# Changing a nanobody against an Algoriphagus DUF4174 protein

The starting design was a 122-residue nanobody set against a DUF4174 domain-containing protein from Algoriphagus. Its CDR1 and CDR2 loops gathered around a target helix, while CDR3 lay across a lysine-rich patch nearby. All structures and effects on binding described here came from computer prediction, not from experiments.

Target sequence: MKLFIIFAFMLISIPFSKKQLNDFKWENRLIVTFDIPKNYFESVNPSDLKERKLLFFAFESGNLINSNFKGEIDQSEFLKLHEKYGSEYFLIGLDGGIKSMGQSKDFSLEKLIKQIDSMPMRQSELKKKTDGIK

Starting nanobody: QVQLVESGGGLVQAGASLRLSCAASGSISTSGMSWMGWYRQAPGKQRELVAAIRLGNGRTNYADSVKGRFTISRDRAKNMVYLQMNSLKPEDTAVYYCNFIDLSNLDEPDSWGQGTQVTVSS

In silico complex, binder last:
């Protein structure tokens, strides 16, 4: 009886949390864009996004208009990136750090994917996948 | 969860055409973040995208090396995806794989077919 009730309360609480930026650390890499055309992911190999566990969040006029994330996010926290840095795109690594940012004219998802591939954490992921057992 | 079976490969002369077919079965998401596509792998090379079609809106993406020669299409009623390959070149020689990718589910493995060999002789 008691264990079942405790378990039920824990399950109910977790599904409704809005994700903060830090909640993606060690789970996903993030692309956050502001006023960049929302379908930029269509120009790249979709397997490249999935293999790198890449989530994208496309904002337009202060609203999230496109994403591959199914849950809810604290949009105000994501908007603060734009407010603080004035950049129109951000690459956020697995450690939660901003790895790249800039303006729309310099945005290239293909270049950001290549940048991810040069990072030590990505190289470690590829070695584990090749070894299969480690 | 999605099973894929390719067919239509073979040996052809340069300049010929082939049509690859991919039959899909199982649970196919039609979310706006799902693709079916064709990838190829030549000996000693990495697997590369050839063409993909986004299931939610029918938008297509092609590798530069095949634009204008290859066409991806879908028969939604039959759960089939096709790759029409025209003006084949020896450089198109590879094993061609059909796949299904759902970007809204990054933790699930991609679904892949067994592959079909395409050989283009000069």
């Amino acid at each position: 009886m008691k264990l079942f009730i405790i378990f039920a309360f824990m399950l109910i609480s977790i599904p409704f949390s809005k994700k903060q930026l830090n909640d993606f650390k060690w789970e996903n890499r993030l692309i956050v864009t502001f006023d960049i055309p929302k379908n930029y992911f269509e120009s790249v190999n979709p397997s490249d996004l999935k293999e790198r566990k890449l989530l994208f969040f496309a904002f337009e006029s202060g609203n999230l208009i496109n994403s591959n994330f199914k849950g809810e996010i604290d949009q105000s926290e994501f908007l603060k990136l734009h407010e603080k840095y004035g950049s129109e795109y951000f690459l956020i690594g697995l450690d939660g750090g901003i790895k790249s940012m800039g303006q729309s004219k310099d945005f290239s998802l293909e270049k950001l994917i290549k940048q991810i591939d040069s990072m030590p954490m990505r190289q470690s992921e590829l070695k584990k996948k090749t070894d299969g057992i480690k | 969860q999605v099973q894929l079976v390719e067919s239509g490969g073979g040996l052809v002369q340069a300049g010929a055409s082939l049509r690859l077919s991919c039959a899909a079965s199982g649970s196919i998401s039609t979310s706006g973040m799902s693709w079916m596509g064709w990838y190829r792998q030549a000996p000693g090379k990495q697997r590369e995208l050839v063409a993909a079609i986004r299931l939610g809106n029918g938008r297509t993406n092609y590798a530069d090396s095949v634009k204008g020669r290859f066409t991806i299409s879908r028969d939604r009623a039959k759960n089939m995806v096709y790759l029409q390959m025209n003006s084949l070149k020896p450089e198109d020689t590879a094993v061609y794989y059909c796949n299904f990718i759902d970007l809204s589910n990054l933790d699930e493995p991609d679904s892949w077919g067994q592959g079909t060999q395409v050989t283009v002789s000069s």

Numbering runs sequentially along each chain rather than following an antibody scheme. The nanobody's Met33 and Trp35 rested on target Phe41, and its Arg54 and Arg59 formed salt bridges with target Glu42. CDR3 surrounded target Lys50 and reached Lys53 and Lys70. Each step changed the baseline, meaning the best nanobody so far.

## Step 1: Lys52, Trp102 and Pro110

With lysine in place of Ala52, tryptophan in place of Asp102 and proline in place of Asp110, computed binding went down sharply. No reliable pose emerged. Both CDR3 aspartates had held target Lys50, Asp102 by a backbone hydrogen bond and Asp110 by a salt bridge that proline cannot make. The individual effects could not be separated.

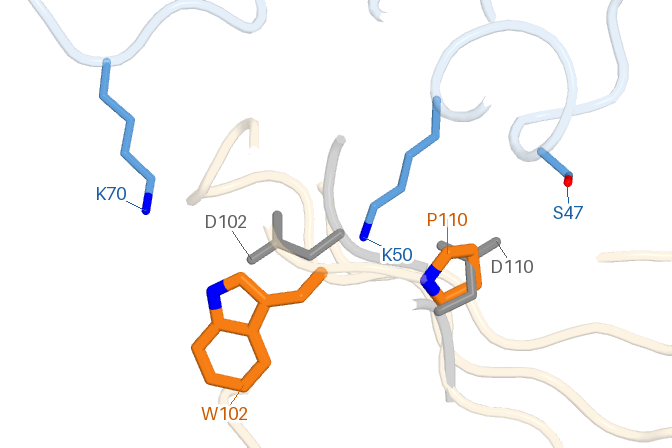
Trp102 and Pro110 overlaid on the earlier pose near target Ser47, Lys50 and Lys70, with old side chains gray, new ones orange and target residues blue. Each close-up shows one of several predicted models, with close polar atoms joined by dashes; the text goes by what most predictions agree on, which may be fewer bonds.

## Step 2: Phe103 and Gly106

Phenylalanine in place of Leu103 and glycine in place of Leu106 made a far poorer predicted binder, with no dependable pose. Leu103 had nestled against target Pro46, Leu49 and Lys50, and Leu106 against Lys50, Lys53 and Leu55. Adding bulk at one site or emptying the other may have spoiled the fit of CDR3.

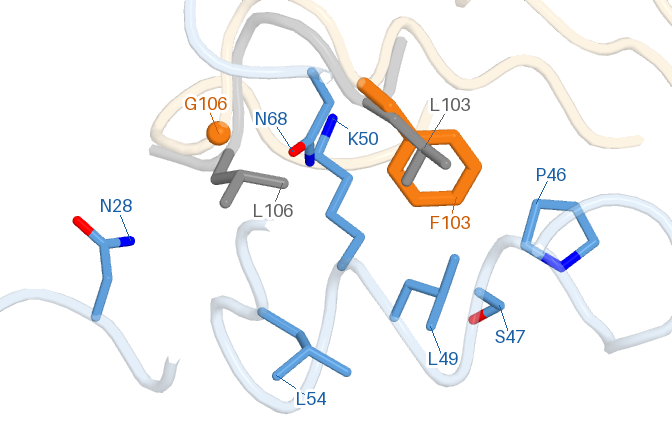
Phe103 and Gly106 overlaid on the earlier pose near target Pro46, Leu49 and Lys50.

## Step 3: His54, Arg101 and Tyr104

Histidine in place of Arg54, arginine in place of Ile101 and tyrosine in place of Ser104 were together computed to be very unfavorable. The pose became uncertain. Ile101 had touched target Pro46, Ser47 and Lys50, a plausibly awkward spot for a long, positive side chain, though the other changes could also have contributed.

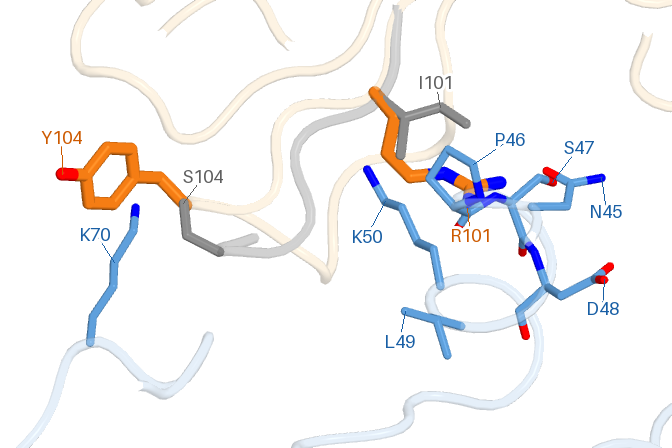
Arg101 and Tyr104 overlaid on the earlier pose near target Pro46, Lys50 and Lys70.

## Step 4: Asn54

Asparagine in place of Arg54 was predicted to be helpful, and became part of the baseline. The CDR2 arginine had leaned on target Phe41 and paired with Glu42, whereas asparagine only grazed Glu42. The nanobody's Trp35 traded its contact with Phe41 for one with Glu42. The contacts did not clearly explain the gain, but this salt bridge was evidently dispensable.

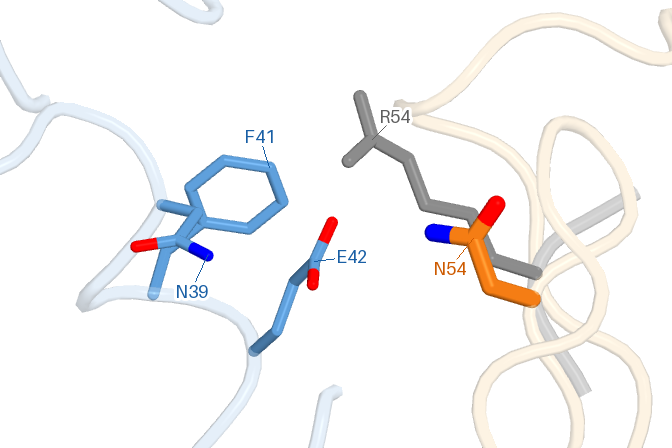
Asn54 replacing arginine beside target Asn39, Phe41 and Glu42.

## Step 5: Asp32, Phe33 and Arg57

Aspartate in place of Gly32, phenylalanine in place of Met33 and arginine in place of Asn57 left computed binding about level, so the baseline stood. Phe33 added target Asn66 and Ser67 to its contacts but lost Phe56, and Arg57 turned a hydrogen bond with Glu42 into a salt bridge. Asp32, however, put a negative charge near that same glutamate, possibly cancelling any benefit.

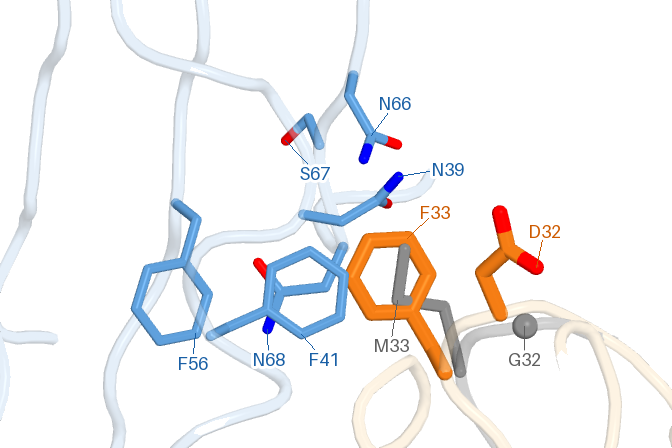
Phe33 and Asp32 with target Phe41, Phe56 and Asn66 to Asn68.

## Step 6: Gly59

Computed binding went down steeply with glycine in place of Arg59. The arginine had supplied the remaining salt bridge to target Glu42, and glycine made no lasting contact. This baseline apparently depended on it.

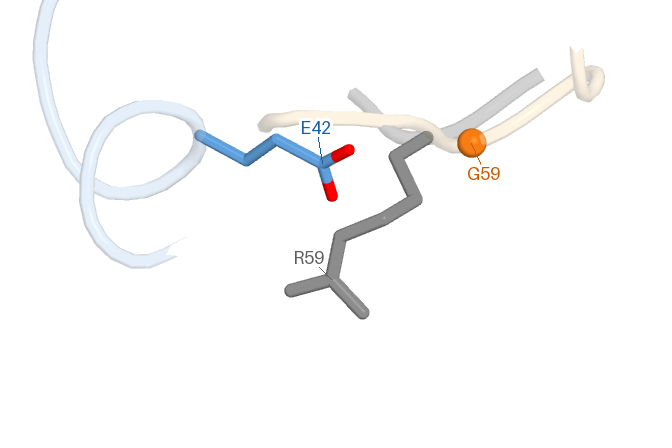
Gly59 replacing arginine near target Glu42.

## Step 7: Met35

Methionine in place of Trp35 was predicted to be very harmful, leaving no trustworthy pose. The CDR1 tryptophan had covered target Glu42 and Pro46. Aromatic rings stack well on proline, and a flexible chain probably could not supply that flat surface.

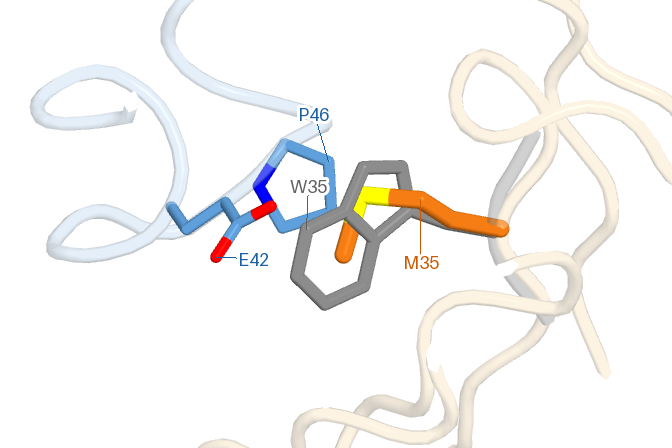
Met35 overlaid on the earlier pose beside target Glu42 and Pro46.

## Step 8: Glu106

Glutamate in place of Leu106 gave a much poorer predicted binder without a settled pose. Although target Lys50 and Lys53 were close, the leucine had also touched Leu54 and Leu55. The site seemed to need nonpolar contact more than an opposite charge.

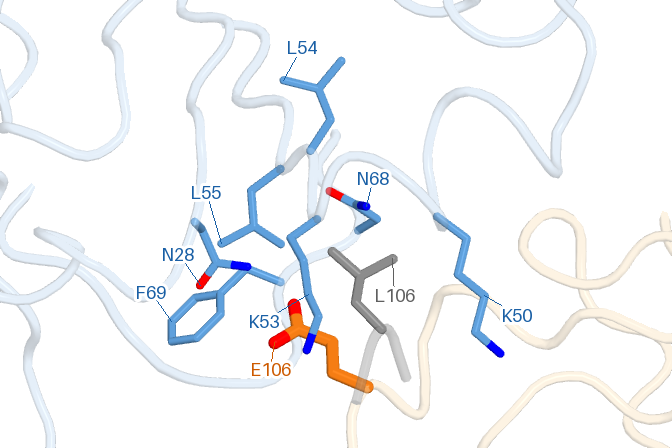
Glu106 overlaid on the earlier pose among target Lys50, Lys53, Leu54 and Leu55.

## Step 9: Tyr59 and Asp104

Tyrosine in place of Arg59 with aspartate in place of Ser104 was computed to be strongly unfavorable. No convincing pose remained. Ser104 had touched target Lys70, but any attraction aspartate offered there did not rescue a design lacking the salt bridge to Glu42.

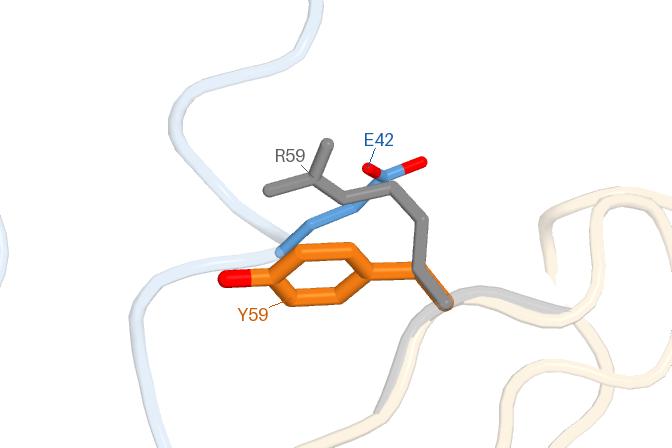
Tyr59 overlaid on the earlier pose near target Glu42.

## Step 10: Phe61 and Trp105

With phenylalanine in place of Asn61 and tryptophan in place of Asn105, computed binding went far down and the pose was unreliable. Asn61 in CDR2 had hydrogen-bonded to the backbone of target Val44, which a phenyl ring cannot do. Asn105 had only brushed Lys50 and Lys70, although tryptophan's bulk might have mattered too.

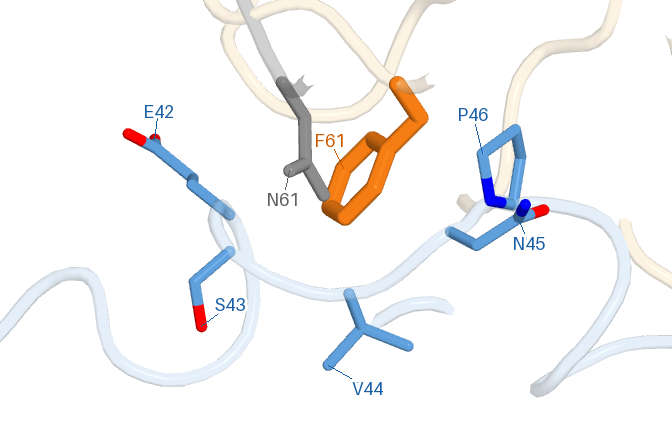
Phe61 beside target Glu42 through Pro46.

## Step 11: Tyr59 and Tyr102

Tyrosine in place of both Arg59 and Asp102 was predicted to be severely harmful, with no clear pose. Asp102 had been making only faint contact with target Lys50, so losing the arginine's pairing with Glu42 looked the likelier cause.

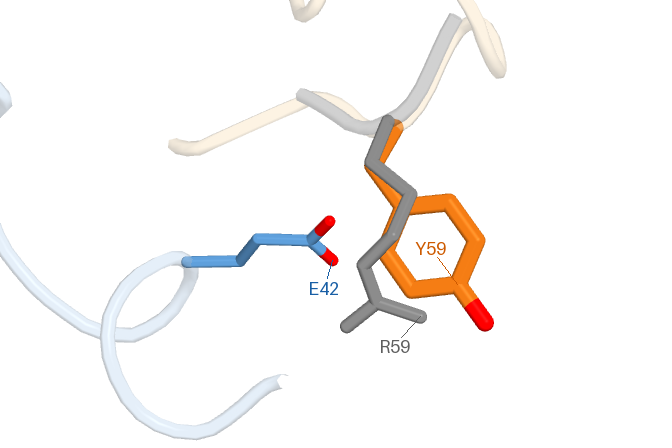
Tyr59 overlaid on the earlier pose beside target Glu42.

## Step 12: Tyr59

Tyrosine in place of Arg59, on its own, made a far poorer predicted binder, again without a firm pose. This change was therefore enough to account for steps 9 and 11. As with glycine, the missing positive charge beside target Glu42 was a likely reason.

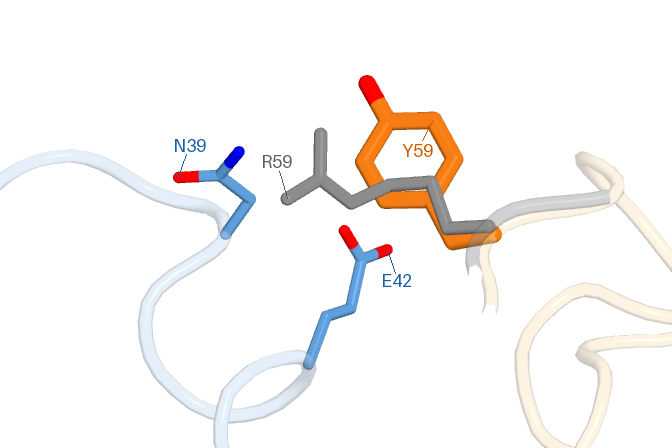
Tyr59 with target Asn39 and Glu42.

## Step 13: Asp32, Tyr35 and Gly59

Aspartate in place of Gly32, tyrosine in place of Trp35 and glycine in place of Arg59 sent computed binding far down. The pose was doubtful. The set removed target Glu42's positive partner and added a negative charge nearby, so it said little about tyrosine itself.

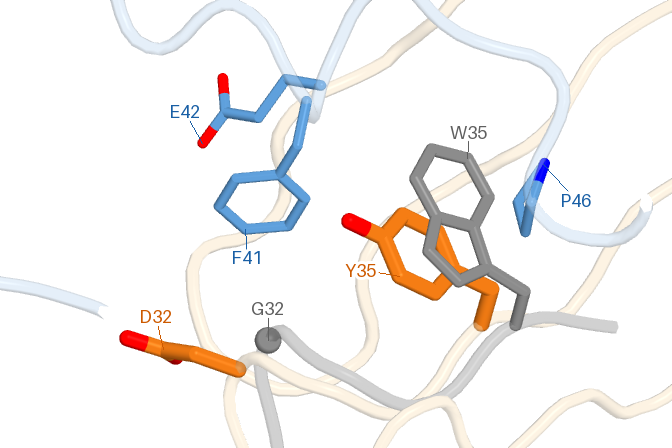
Tyr35 and Asp32 near target Phe41, Glu42 and Pro46.

## Step 14: Lys52

Lysine in place of Ala52 was computed to be highly unfavorable and yielded no credible pose. In this baseline the small CDR2 alanine sat directly against target Pro46, probably leaving no room for a long, charged chain.

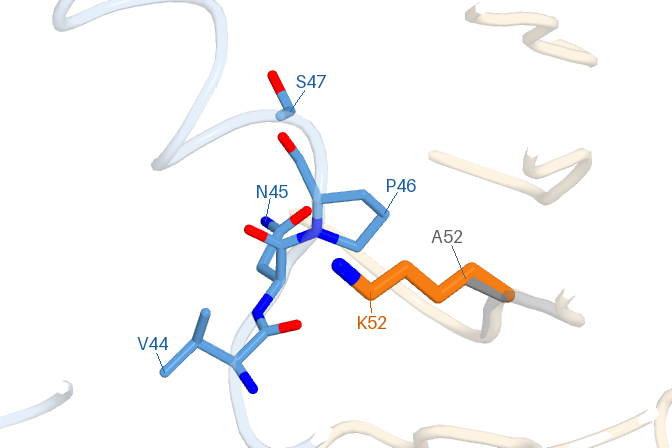
Lys52 overlaid on the earlier pose beside target Val44 through Ser47.

## Step 15: Asn102, Phe106 and Pro107

Asparagine in place of Asp102, phenylalanine in place of Leu106 and proline in place of Asp107 were predicted to be very harmful together. The pose was again unresolved. Asp107 had formed a salt bridge with target Lys53. Losing it, stiffening CDR3 or crowding the leucine's site could each have contributed.

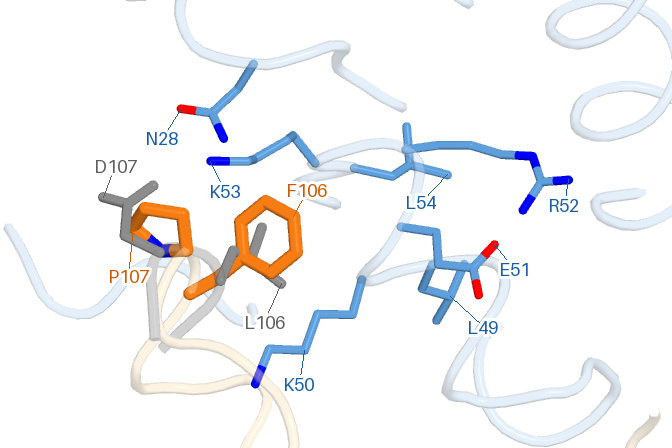
Phe106 and Pro107 overlaid on the earlier pose near target Leu49 through Leu54.

## Step 16: Arg57 and His104

Computed binding went up with arginine in place of Asn57 and histidine in place of Ser104, and both entered the baseline. Where serine had touched only target Lys70, histidine also lay against Asn68 and hydrogen-bonded to its backbone. Arg57 reached target Asn39 and formed a salt bridge with Glu42, while the nanobody's Arg59 lost its own. Neither change was tested alone, so the credit was shared.

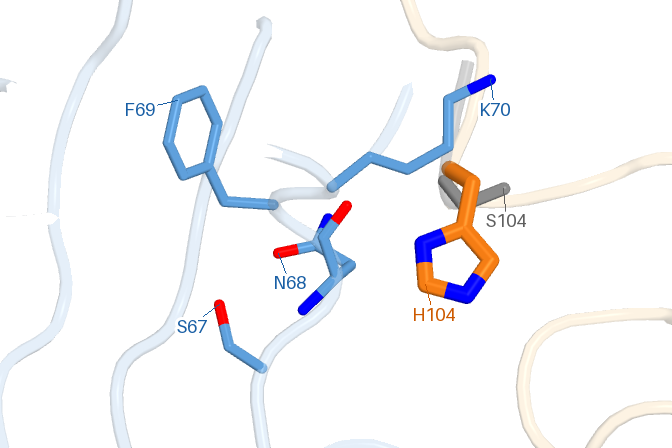
His104 beside target Ser67, Asn68, Phe69 and Lys70.

## Step 17: Phe33, Tyr35 and Gly59

Phenylalanine in place of Met33, tyrosine in place of Trp35 and glycine in place of Arg59 made a better predicted binder and a new baseline. Phe33 kept methionine's contacts with target Phe41, Phe56 and Asn68 and added Asn66 and Ser67. Tyr35 still covered Glu42 and Pro46 and gained a hydrogen bond to the Phe41 backbone.

Gly59, so costly in step 6, now replaced an arginine that had already lost its salt bridge, which may explain why it was tolerated. Arg57's bridge disappeared too, while the nanobody's Asn61 moved its hydrogen bonding to the backbone of target Ser43. Close packing and backbone bonds appeared to substitute for charge pairing.

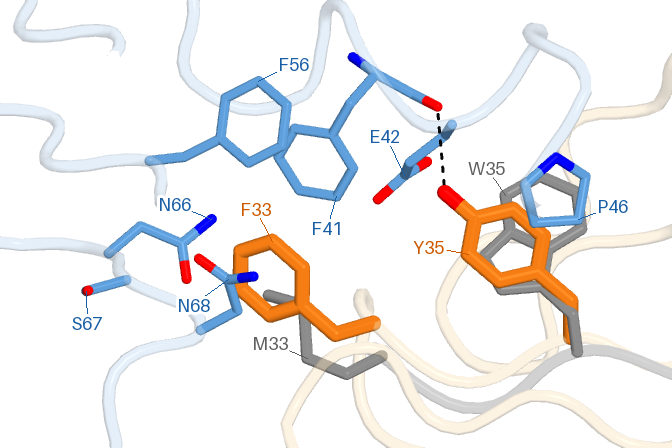
Phe33 and Tyr35 with target Phe41, Glu42, Pro46, Phe56 and Asn68.

## Step 18: Asn32, Ser35 and Ser110

Asparagine in place of Gly32, with serine in place of both Tyr35 and Asp110, was computed to be markedly unfavorable. Ser35 still touched target Pro46 but lost Glu42 and the Phe41 hydrogen bond, and Ser110 gave up the salt bridge to Lys50. Asn32 stayed peripheral, so the serines were the likelier causes.

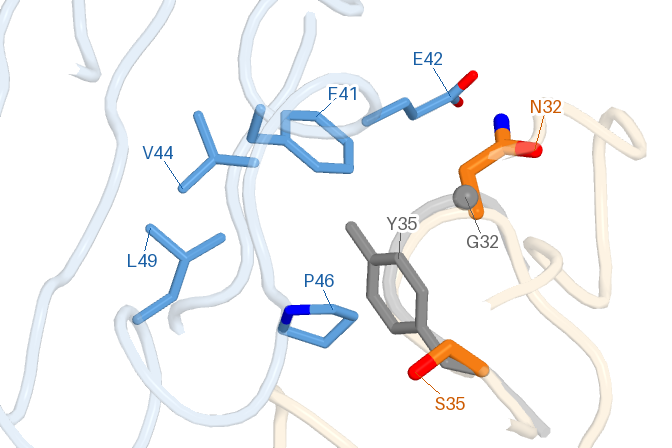
Ser35 and Asn32 near target Phe41, Glu42 and Pro46.

## What this target wants from a binder

The step 17 design was the best overall, a far better predicted binder than the start, with a confidently modelled interface. It carried Phe33, Tyr35, Asn54, Arg57, Gly59 and His104.

Final nanobody: QVQLVESGGGLVQAGASLRLSCAASGSISTSGFSYMGWYRQAPGKQRELVAAINLGRGGTNYADSVKGRFTISRDRAKNMVYLQMNSLKPEDTAVYYCNFIDLHNLDEPDSWGQGTQVTVSS

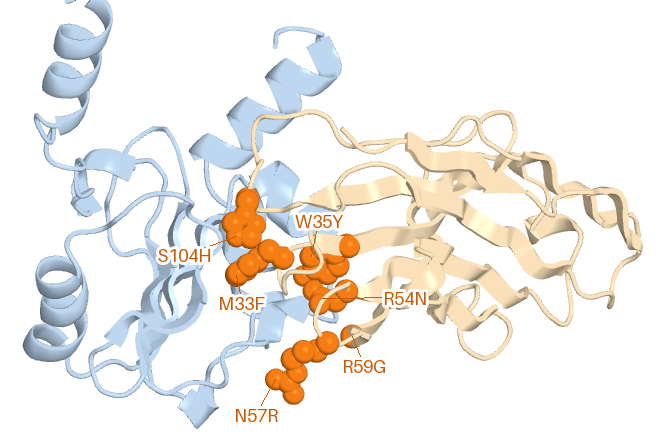
The final complex, with the target pale blue, the nanobody pale orange and changed side chains as orange spheres.

The predictions favored aromatic rings at binder positions 33 and 35, covering target Phe41, Phe56 and Pro46, with a small residue at 52 and nonpolar Ile101 also against that proline. Polar side chains suited the edges: the binder's Tyr39 bonded to target Asn45 and Ser47, and its Asn61 to the Ser43 backbone. Around target Lys50, the favored design kept leucines at 103 and 106 and an acidic partner at 110, with His104 reaching target Asn68 and Lys70.

The predictions argued against a long, charged residue at 52, a charge at 106, losing the ring at 35 and, less certainly, an acid at 32. Salt bridges to target Glu42 depended on context: asparagine was favored over arginine at 54, while Arg59 could be spared only once its surroundings had changed.